Q: How does the starting design, a 90-residue minibinder, sit on its target, a bacterial ABM domain-containing protein?

Target: MADGSFRLIIRQGINVGKIYDFRKLAEEFTSCTQAEEPGTLGYEWFVNEDGSECYLNEYYRDSEAFLTHFASIGPKIGQMLTISPLLEAIVLGDPSAEVKRALSMLEPKYYMPVVGFCR

Starting design: SKLTVKERIMLISFWIAAGNLEPEIVDGDKIFDSEEASLKLIELDEEDEDGNRLYRLDVTDEDGDTETAEAYAPADADDADVLVEAAKEF

Modelled complex:
């Protein structure tokens, strides 16, 4: 389905001694997103065994849904970056040019759809 | 605990791309202010062999400390694109 849905996969480090603070911020971001953004279809955080690194899996109905999330989270991203630096960004899908420009600083790797489904 | 210069540039580029930040224009220079940083973007009157324009970016933190770099960007680049190129120079 060429519907504009896509995933943004983010890998972040977690500064030594900051796992508790990291989890609190991740919970806050998730709670706000779940309450306010019906177009954000998935928003899932995963940490490795020693708590040094995280993957965040974001799933957007369309490019507008991403831009809504992006505008909402902007005031809070700085606080997360002080304890959890961004390491890598991957985009699975073909979002709009506007989304690509918004993400350009991350220099994400882009992968086009081939086949699959998500219930 | 303190953001790096690149992280400060990245945050401002996100605000610009989200449509949440417009520069103040002072003598042709663009000033982008946020809680985390003040950026001054200056187009210098220079080109490389391919027609890319030279820019200077001053990044001032909350303590008033400024770091500066220069970068070329395509002549048709918007502000966010210029910031991407400049960030590579820090």
């Amino acid at each position: 389905m060429a519907d504009g849905s896509f995933r943004l996969i983010i890998r972040q480090g977690i500064n030594v001694g900051k796992i508790y603070d990291f989890r609190k911020l991740a919970e806050e971001f998730t709670s706000c997103t779940q309450a306010e953004e019906p177009g954000t279809l998935g928003y899932e955080w995963f940490v490795n065994e020693d708590g040094s690194e995280c993957y965040l899996n974001e799933y957007y109905r369309d490019s507008e849904a991403f831009l809504t999330h992006f505008a909402s989270i902007g005031p809070k991203i700085g606080q997360m970056l002080t304890i959890s630096p961004l390491l890598e960004a991957i985009v699975l899908g073909d979002p709009s040019a506007e989304v690509k420009r918004a993400l350009s600083m991350l220099e994400p790797k882009y992968y086009m759809p081939v086949v699959g489904f998500c219930r | 605990s303190k953001l790096t210069v690149k992280e400060r540039i990245m945050l401002i580029s996100f605000w610009i791309a989200a449509g949440n930040l417009e520069p103040e224009i002072v003598d042709g220079d663009k000033i982008f202010d946020s809680e985390e940083a003040s950026l001054k973007l200056i187009e210098l009157d220079e080109e490389d062999e391919d027609g890319n324009r030279l820019y200077r970016l001053d990044v001032t933190d909350e303590d008033g400390d400024t770091e500066t770099a220069e970068a070329y960007a395509p002549a048709d680049a918007d502000d966010a694109d210029v910031l991407v190129e400049a960030a590579k120079e820090f």

A: All structures and binding outcomes here are computed predictions, not measurements. The binder lays its first helix across a largely nonpolar, helical surface. Its Glu7, Met10 and Leu11 gather around target Leu81, with Met10 also reaching target Met105, and Leu11 target Ile77 and Gly78. Further along, binder Phe14 meets target Phe70 and Leu106, binder Trp15 covers target Gly74 and Pro75, and binder Ala17 and Ala18 together touch target Ala102, Phe70 and Ala71.

On the flanks, the binder's loop residue Leu3 rests on target Leu81 and Thr82, while Val84 and Ala87 of its second helix lean on target Met105.

Q: Would the E7I variant outcompete the starting design for the target?

A: No, it is predicted to lose by a wide margin. Binder Glu7 lies against target Leu81, but with isoleucine no reliable placement emerges. Glutamate can offer a nonpolar stem while keeping its charge in water, which a shorter, branched side chain may fail to imitate. The start remains the working design.

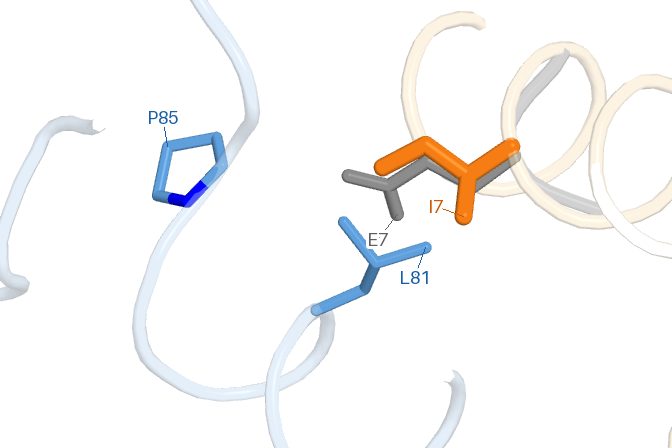
E7I overlaid on the earlier pose near target Leu81 and Pro85, with the old side chain gray, the new one orange and target residues blue. Only one of the repeated predictions is pictured each time, with dashes for its possible hydrogen bonds; the text counts only contacts that most of the models share.

Q: Is V84W predicted to strengthen or weaken binding?

A: It is predicted to weaken it greatly, and is dropped. Binder Val84 fits against target Ser104 and Met105, whereas the variant has no dependable bound arrangement. Tryptophan may be too bulky where the second helix meets the target.

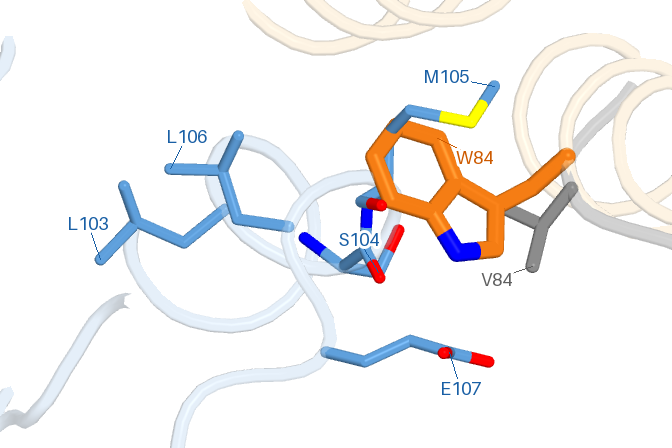
V84W overlaid on the earlier pose, with target residues Leu103 through Glu107.

Q: Is S1A harmful or helpful to the complex?

A: Neither; it is modelled as roughly neutral. Binder Ser1 only grazes target Thr82. Alanine makes a backbone-to-backbone hydrogen bond there, which needs no particular side chain, while binder Val84 loses its contact with target Ser104. Serine stays.

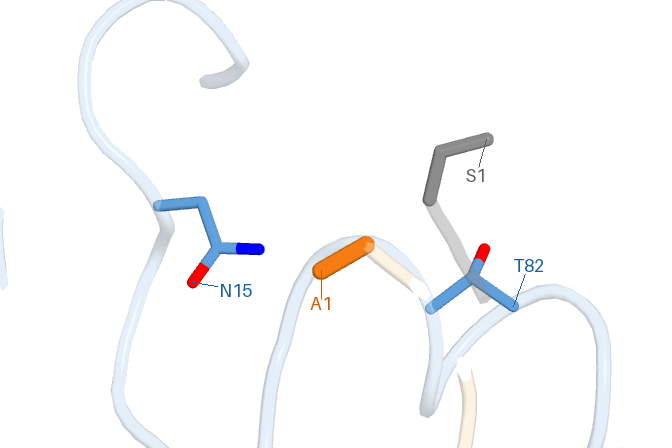
S1A beside target Asn15 and Thr82.

Q: Would L3F/E7Q/A87L outcompete the working design?

A: No, it is expected to lose heavily. Binder Leu3 and Glu7 normally touch target Leu81, and binder Ala87 touches target Met105, but the variant cannot be placed with confidence. The larger phenylalanine and leucine might crowd the interface, though this round cannot single out a substitution. None is kept.

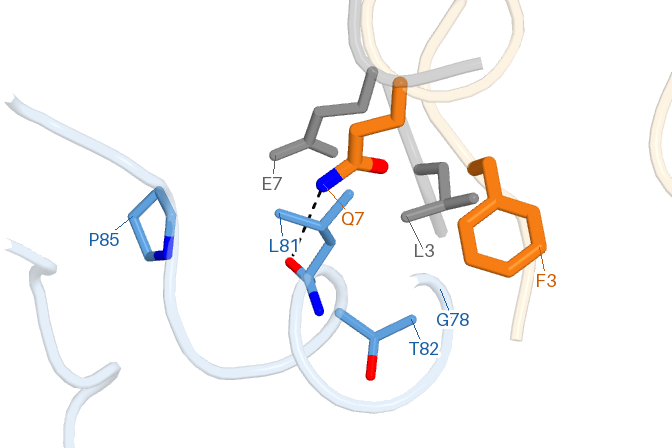
L3F/E7Q with target Gly78, Leu81, Thr82 and Pro85.

Q: Does S13H strengthen or weaken predicted binding?

A: It is predicted to strengthen it. Ser13, on the binder's first helix, scarcely reaches target Met105, while histidine settles against both Met105 and Ala102. Its ring probably spans a gap that serine is too short to fill. S13H joins the working design.

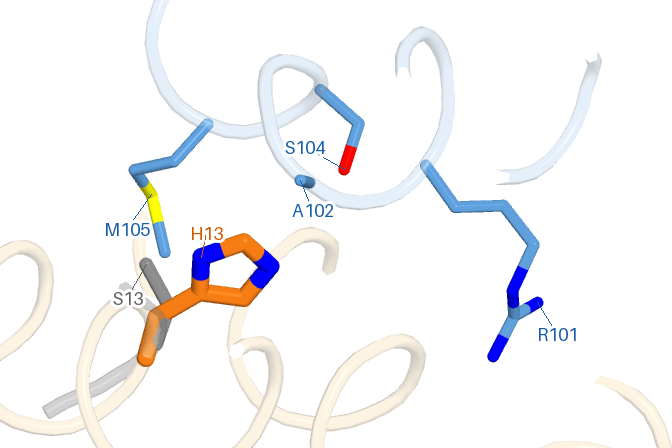
S13H with target Arg101, Ala102, Ser104 and Met105.

Q: Does W15Q harm or help the complex?

A: It helps in the prediction, and is carried forward. Binder Trp15 rests on target Pro75, which glutamine only brushes, but binder Met10 gains contact with target Leu86. Replacing a bulky ring with a flexible polar chain may let the first helix seat better.

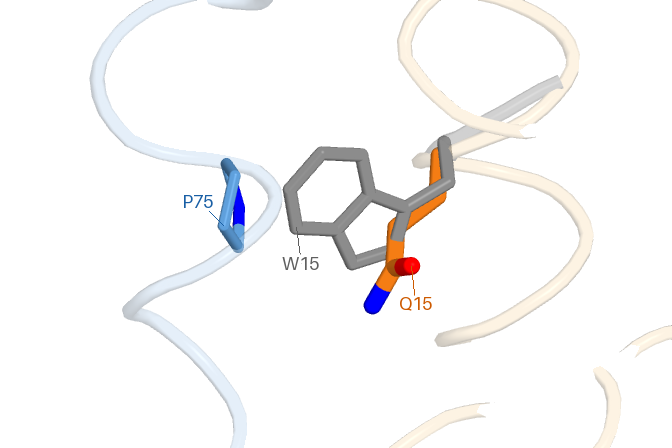
W15Q beside target Pro75.

Q: Would F14G beat the working design to the target?

A: Plausibly not; they look evenly matched in the prediction. Binder Phe14 presses on target Phe70, Ile77 and Leu106, while glycine keeps only a faint touch on Phe70. Binder Met10 and Ala17 lose target Leu86 and Phe70 respectively, and binder Ile9 gains target Met105. The contacts do not explain why so much loss costs so little. Phenylalanine stays.

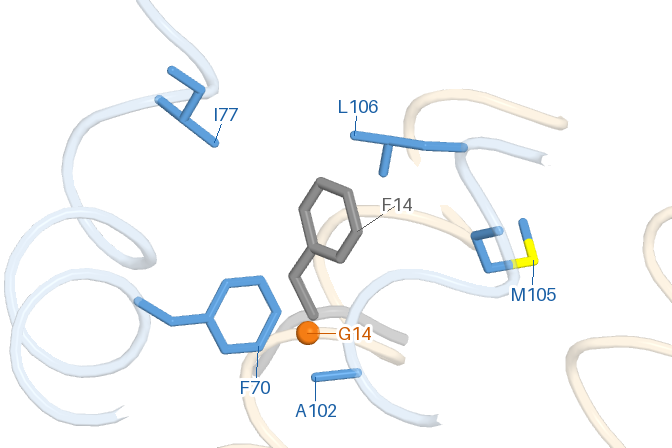
F14G with target Phe70, Ile77, Ala102, Met105 and Leu106.

Q: Is E7I/L11Q/V84L expected to strengthen or weaken binding?

A: It is expected to weaken it severely, and is discarded. Binder Leu11 nestles against target Ile77, Gly78 and Leu81, while binder Glu7 and Val84 now make only marginal contact. The variant finds no convincing position. Polar glutamine may suit that greasy patch poorly, but E7I alone is already very damaging in the starting design, so L11Q cannot be assigned the blame.

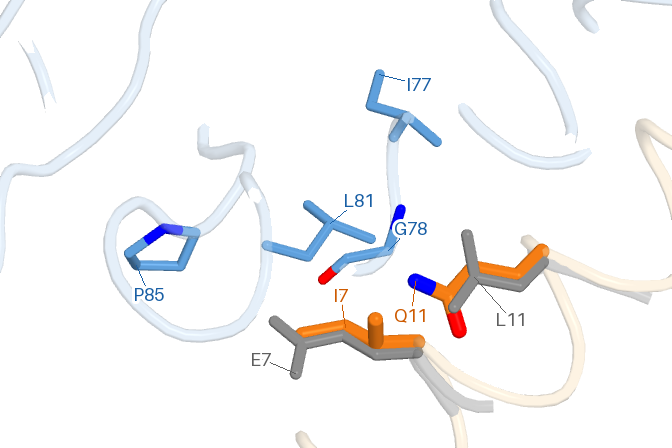
E7I/L11Q overlaid on the earlier pose, with target Ile77, Gly78, Leu81 and Pro85.

Q: Is I9A harmful or helpful?

A: Neither, by the prediction. Binder residue 9, on the first helix, only skims target Met105 with either side chain, so its bulk seems to matter little. Binder Leu83 picks up contact with that methionine, but the working design is unchanged.

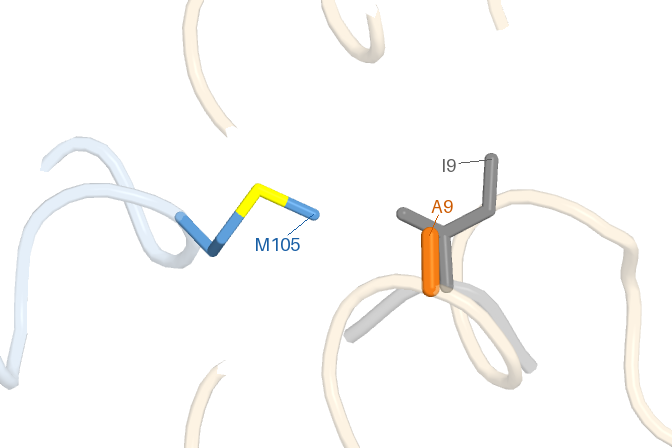
I9A beside target Met105.

Q: Would F14Y outcompete the working design?

A: No, it is predicted to lose, so phenylalanine remains. Tyrosine at binder position 14 retains target Phe70 and Ile77 but trades Leu106 for Ile73 and Gly74. Since glycine is tolerated here, the trouble may lie in accommodating an added polar hydroxyl in a nonpolar pocket.

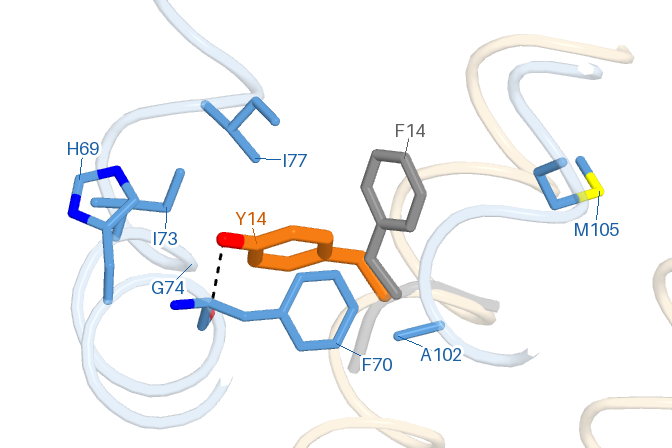
F14Y among target residues including Phe70, Ile73, Gly74 and Ile77.

Q: Is E36T predicted to strengthen or weaken binding?

A: Neither; predicted binding stays about the same. Glu36, in a binder loop, just brushes target Gly78, and threonine makes no lasting contact. Binder Met10 also slips off target Leu81. The loop appears to contribute little in this design, and the substitution is not adopted.

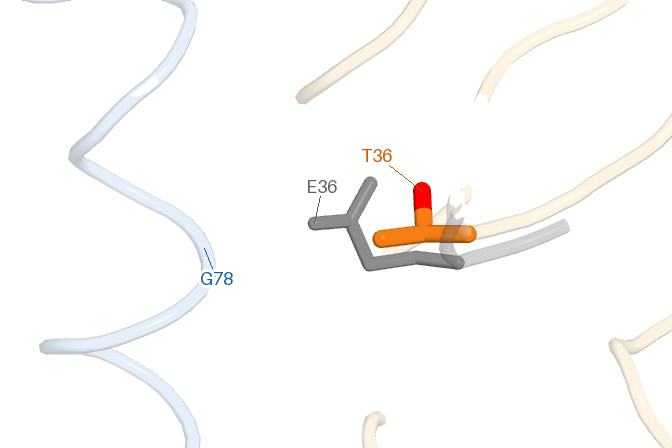
E36T near target Gly78.

Q: Is N20Y harmful or helpful to the complex?

A: Helpful, as modelled. The binder's loop residue Asn20 hydrogen-bonds to the backbone of target Ala71, whereas tyrosine lies over target Gly74 and Pro75. Glycine's exposed backbone and proline's ring probably make a good seat for a flat aromatic group. Binder Ile9 and Glu36 also gain target Met105 and Gly78 respectively, while binder Ala18 leaves target Ala71. The working design now carries S13H/W15Q/N20Y.

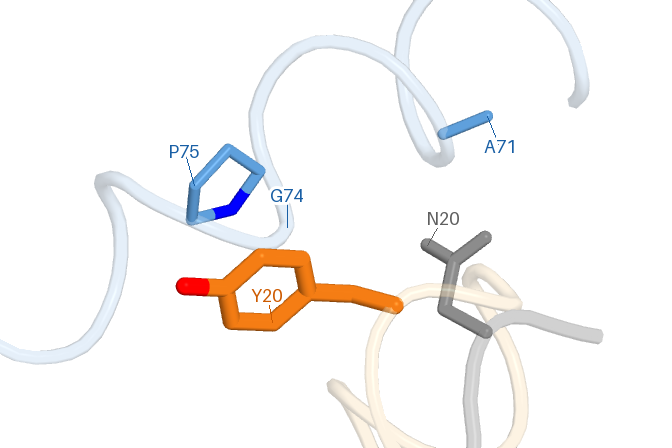
N20Y with target Ala71, Gly74 and Pro75.

Q: Would H13Y win against the working design?

A: No, it is predicted to fall far behind. Binder His13 rests on target Met105; tyrosine keeps that, adds packing on target Ala102, and hydrogen-bonds to the backbone of target Arg101 and Ala102. Yet binder Met10 loses target Leu81, binder Leu11 loses target Ile77, and binder Gln15 loses the hydrogen bond it now makes to target Gly74. The larger ring may gain its contacts by levering the helix out of place. Histidine stays.

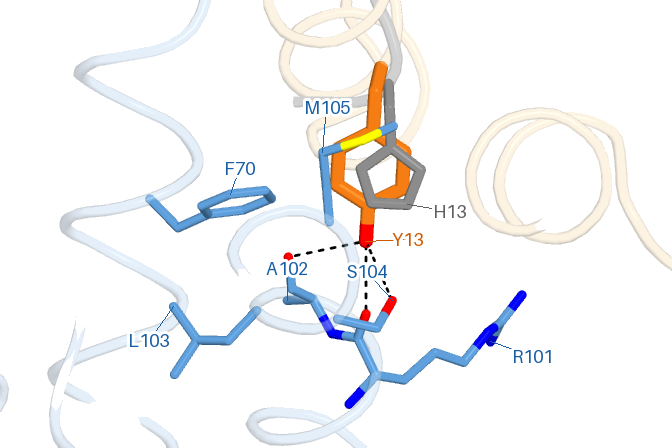
H13Y with target Phe70 and Arg101 through Met105.

Q: Should K6T strengthen or weaken predicted binding?

A: Neither; computed binding is about the same. Lysine and threonine at binder position 6 both hardly reach target Met105, suggesting that this first-helix charge matters little to the interface. Lysine is retained.

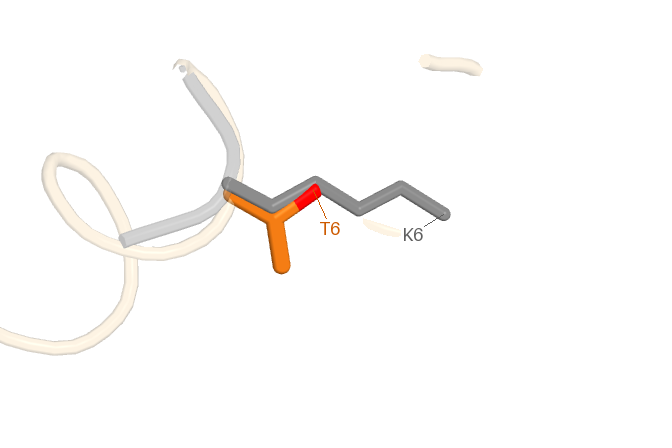
K6T, with no target residue close enough to be drawn.

Q: Does L11D/A17G/Y20F harm or help?

A: It harms the predicted complex and is set aside. Binder Asp11 touches target Gly78 and hydrogen-bonds to its backbone, but gives up leucine's contacts with target Ile77 and Leu81. Binder Gly17 only grazes target Phe70, which alanine sits against, and binder Phe20 keeps target Pro75 but not Gly74. A charge on a nonpolar patch and a helix-loosening glycine are both plausible causes, which this round cannot separate.

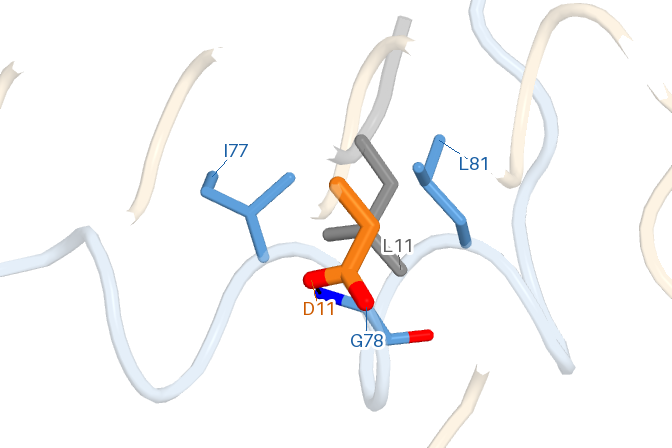
L11D with target Ile77, Gly78 and Leu81.

Q: Would F14M/A17V/T68I outcompete the working design?

A: Yes, it is predicted to. Binder Met14 keeps phenylalanine's contacts with target Phe70 and Leu106 and adds Ile77. Binder Val17 keeps target Phe70 and adds Ala102, although binder Ile9 loses target Met105. Position 68, on a binder strand, has no persistent target contact either way. Flexible methionine and a slightly larger valine may fill the nonpolar surface more closely, but the gain belongs to the set, and all three are kept.

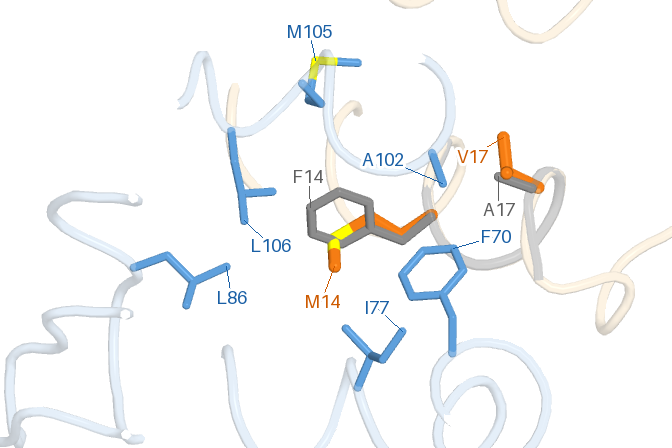
F14M/A17V with target Phe70, Ile77, Leu86, Ala102, Met105 and Leu106.

Q: Is Y20M predicted to strengthen or weaken binding?

A: It is predicted to weaken it. Binder Met20 still covers target Gly74 and Pro75, but binder Leu11 loses target Leu81. A flexible chain may brace this shallow site less well than a broad ring. Tyrosine stays.

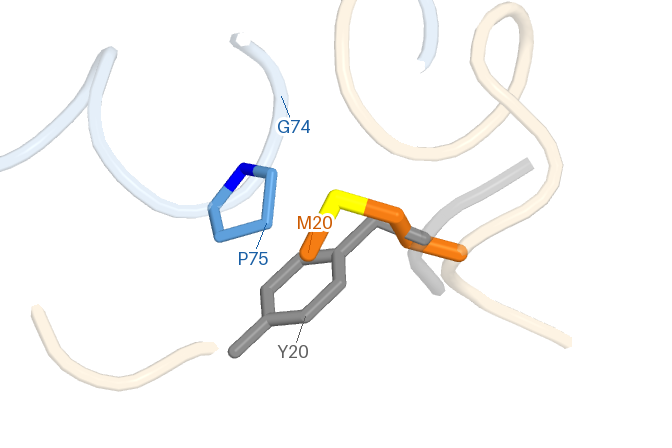
Y20M beside target Gly74 and Pro75.

Q: Is H13S/Q15P/Y20N harmful or helpful?

A: Very harmful, according to the prediction, so it is dropped. Binder Ser13 scarcely reaches target Met105, binder Pro15 loses the hydrogen bond to target Gly74, and binder Asn20 exchanges target Gly74 and Pro75 for a faint touch on Ala71. Contacts gained nearer the start of the first helix do not compensate. The round undoes two favorable substitutions and puts proline, which cannot donate a backbone hydrogen bond, into a helix; any of these could contribute.

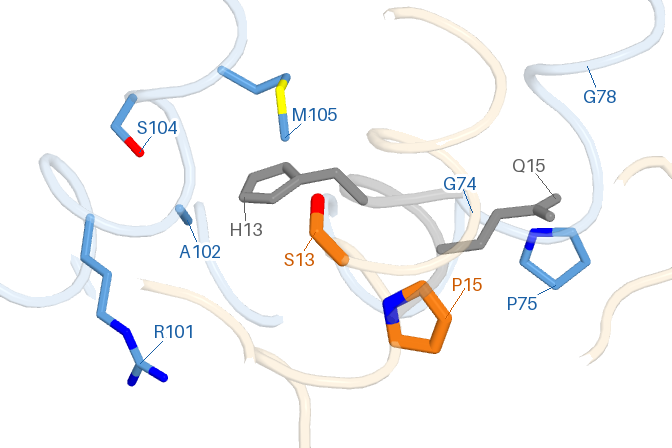
H13S/Q15P with target residues including Gly74, Pro75, Ala102 and Met105.

Q: Which design comes out best overall?

A: The one carrying S13H/F14M/W15Q/A17V/N20Y/T68I. It is predicted to be far better than the start, with a confidently modelled interface.

Final design: SKLTVKERIMLIHMQIVAGYLEPEIVDGDKIFDSEEASLKLIELDEEDEDGNRLYRLDVTDEDGDTEIAEAYAPADADDADVLVEAAKEF

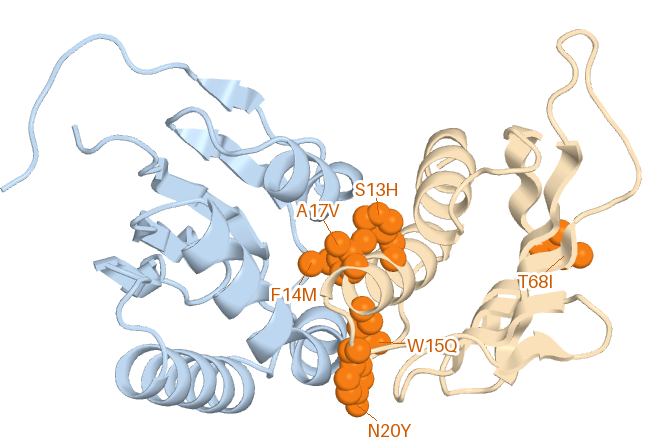
The whole final complex, with the target pale blue, the binder pale orange and side chains that differ from the start as orange spheres.

Q: What does this target want from a binder?

A: The predictions favor a helix with a closely fitted nonpolar face. Binder Met10, Leu11, Met14, Val17 and Ala18 together cover target Phe70, Ile77, Leu81, Leu86, Ala102, Met105 and Leu106. Around that face, they favor histidine's compact ring at binder position 13 against target Met105, glutamine at 15 bonding to the backbone of target Gly74, and tyrosine at 20 over target Gly74 and Pro75. Binder Leu3 and Ala87 add nonpolar contact at the edges, and binder Asp78 and Asp81 form salt bridges with target Arg101, though no round isolates their value.

On the binder, the predictions argue against tyrosine at 13 or 14, methionine at 20, isoleucine at 7 and tryptophan at 84. Polar residues at 11 and proline at 15 are also suspect, although they appear only in combinations. Overall, the predictions favor side chains that let the whole helix stay seated over those that add local contacts at their neighbors' expense.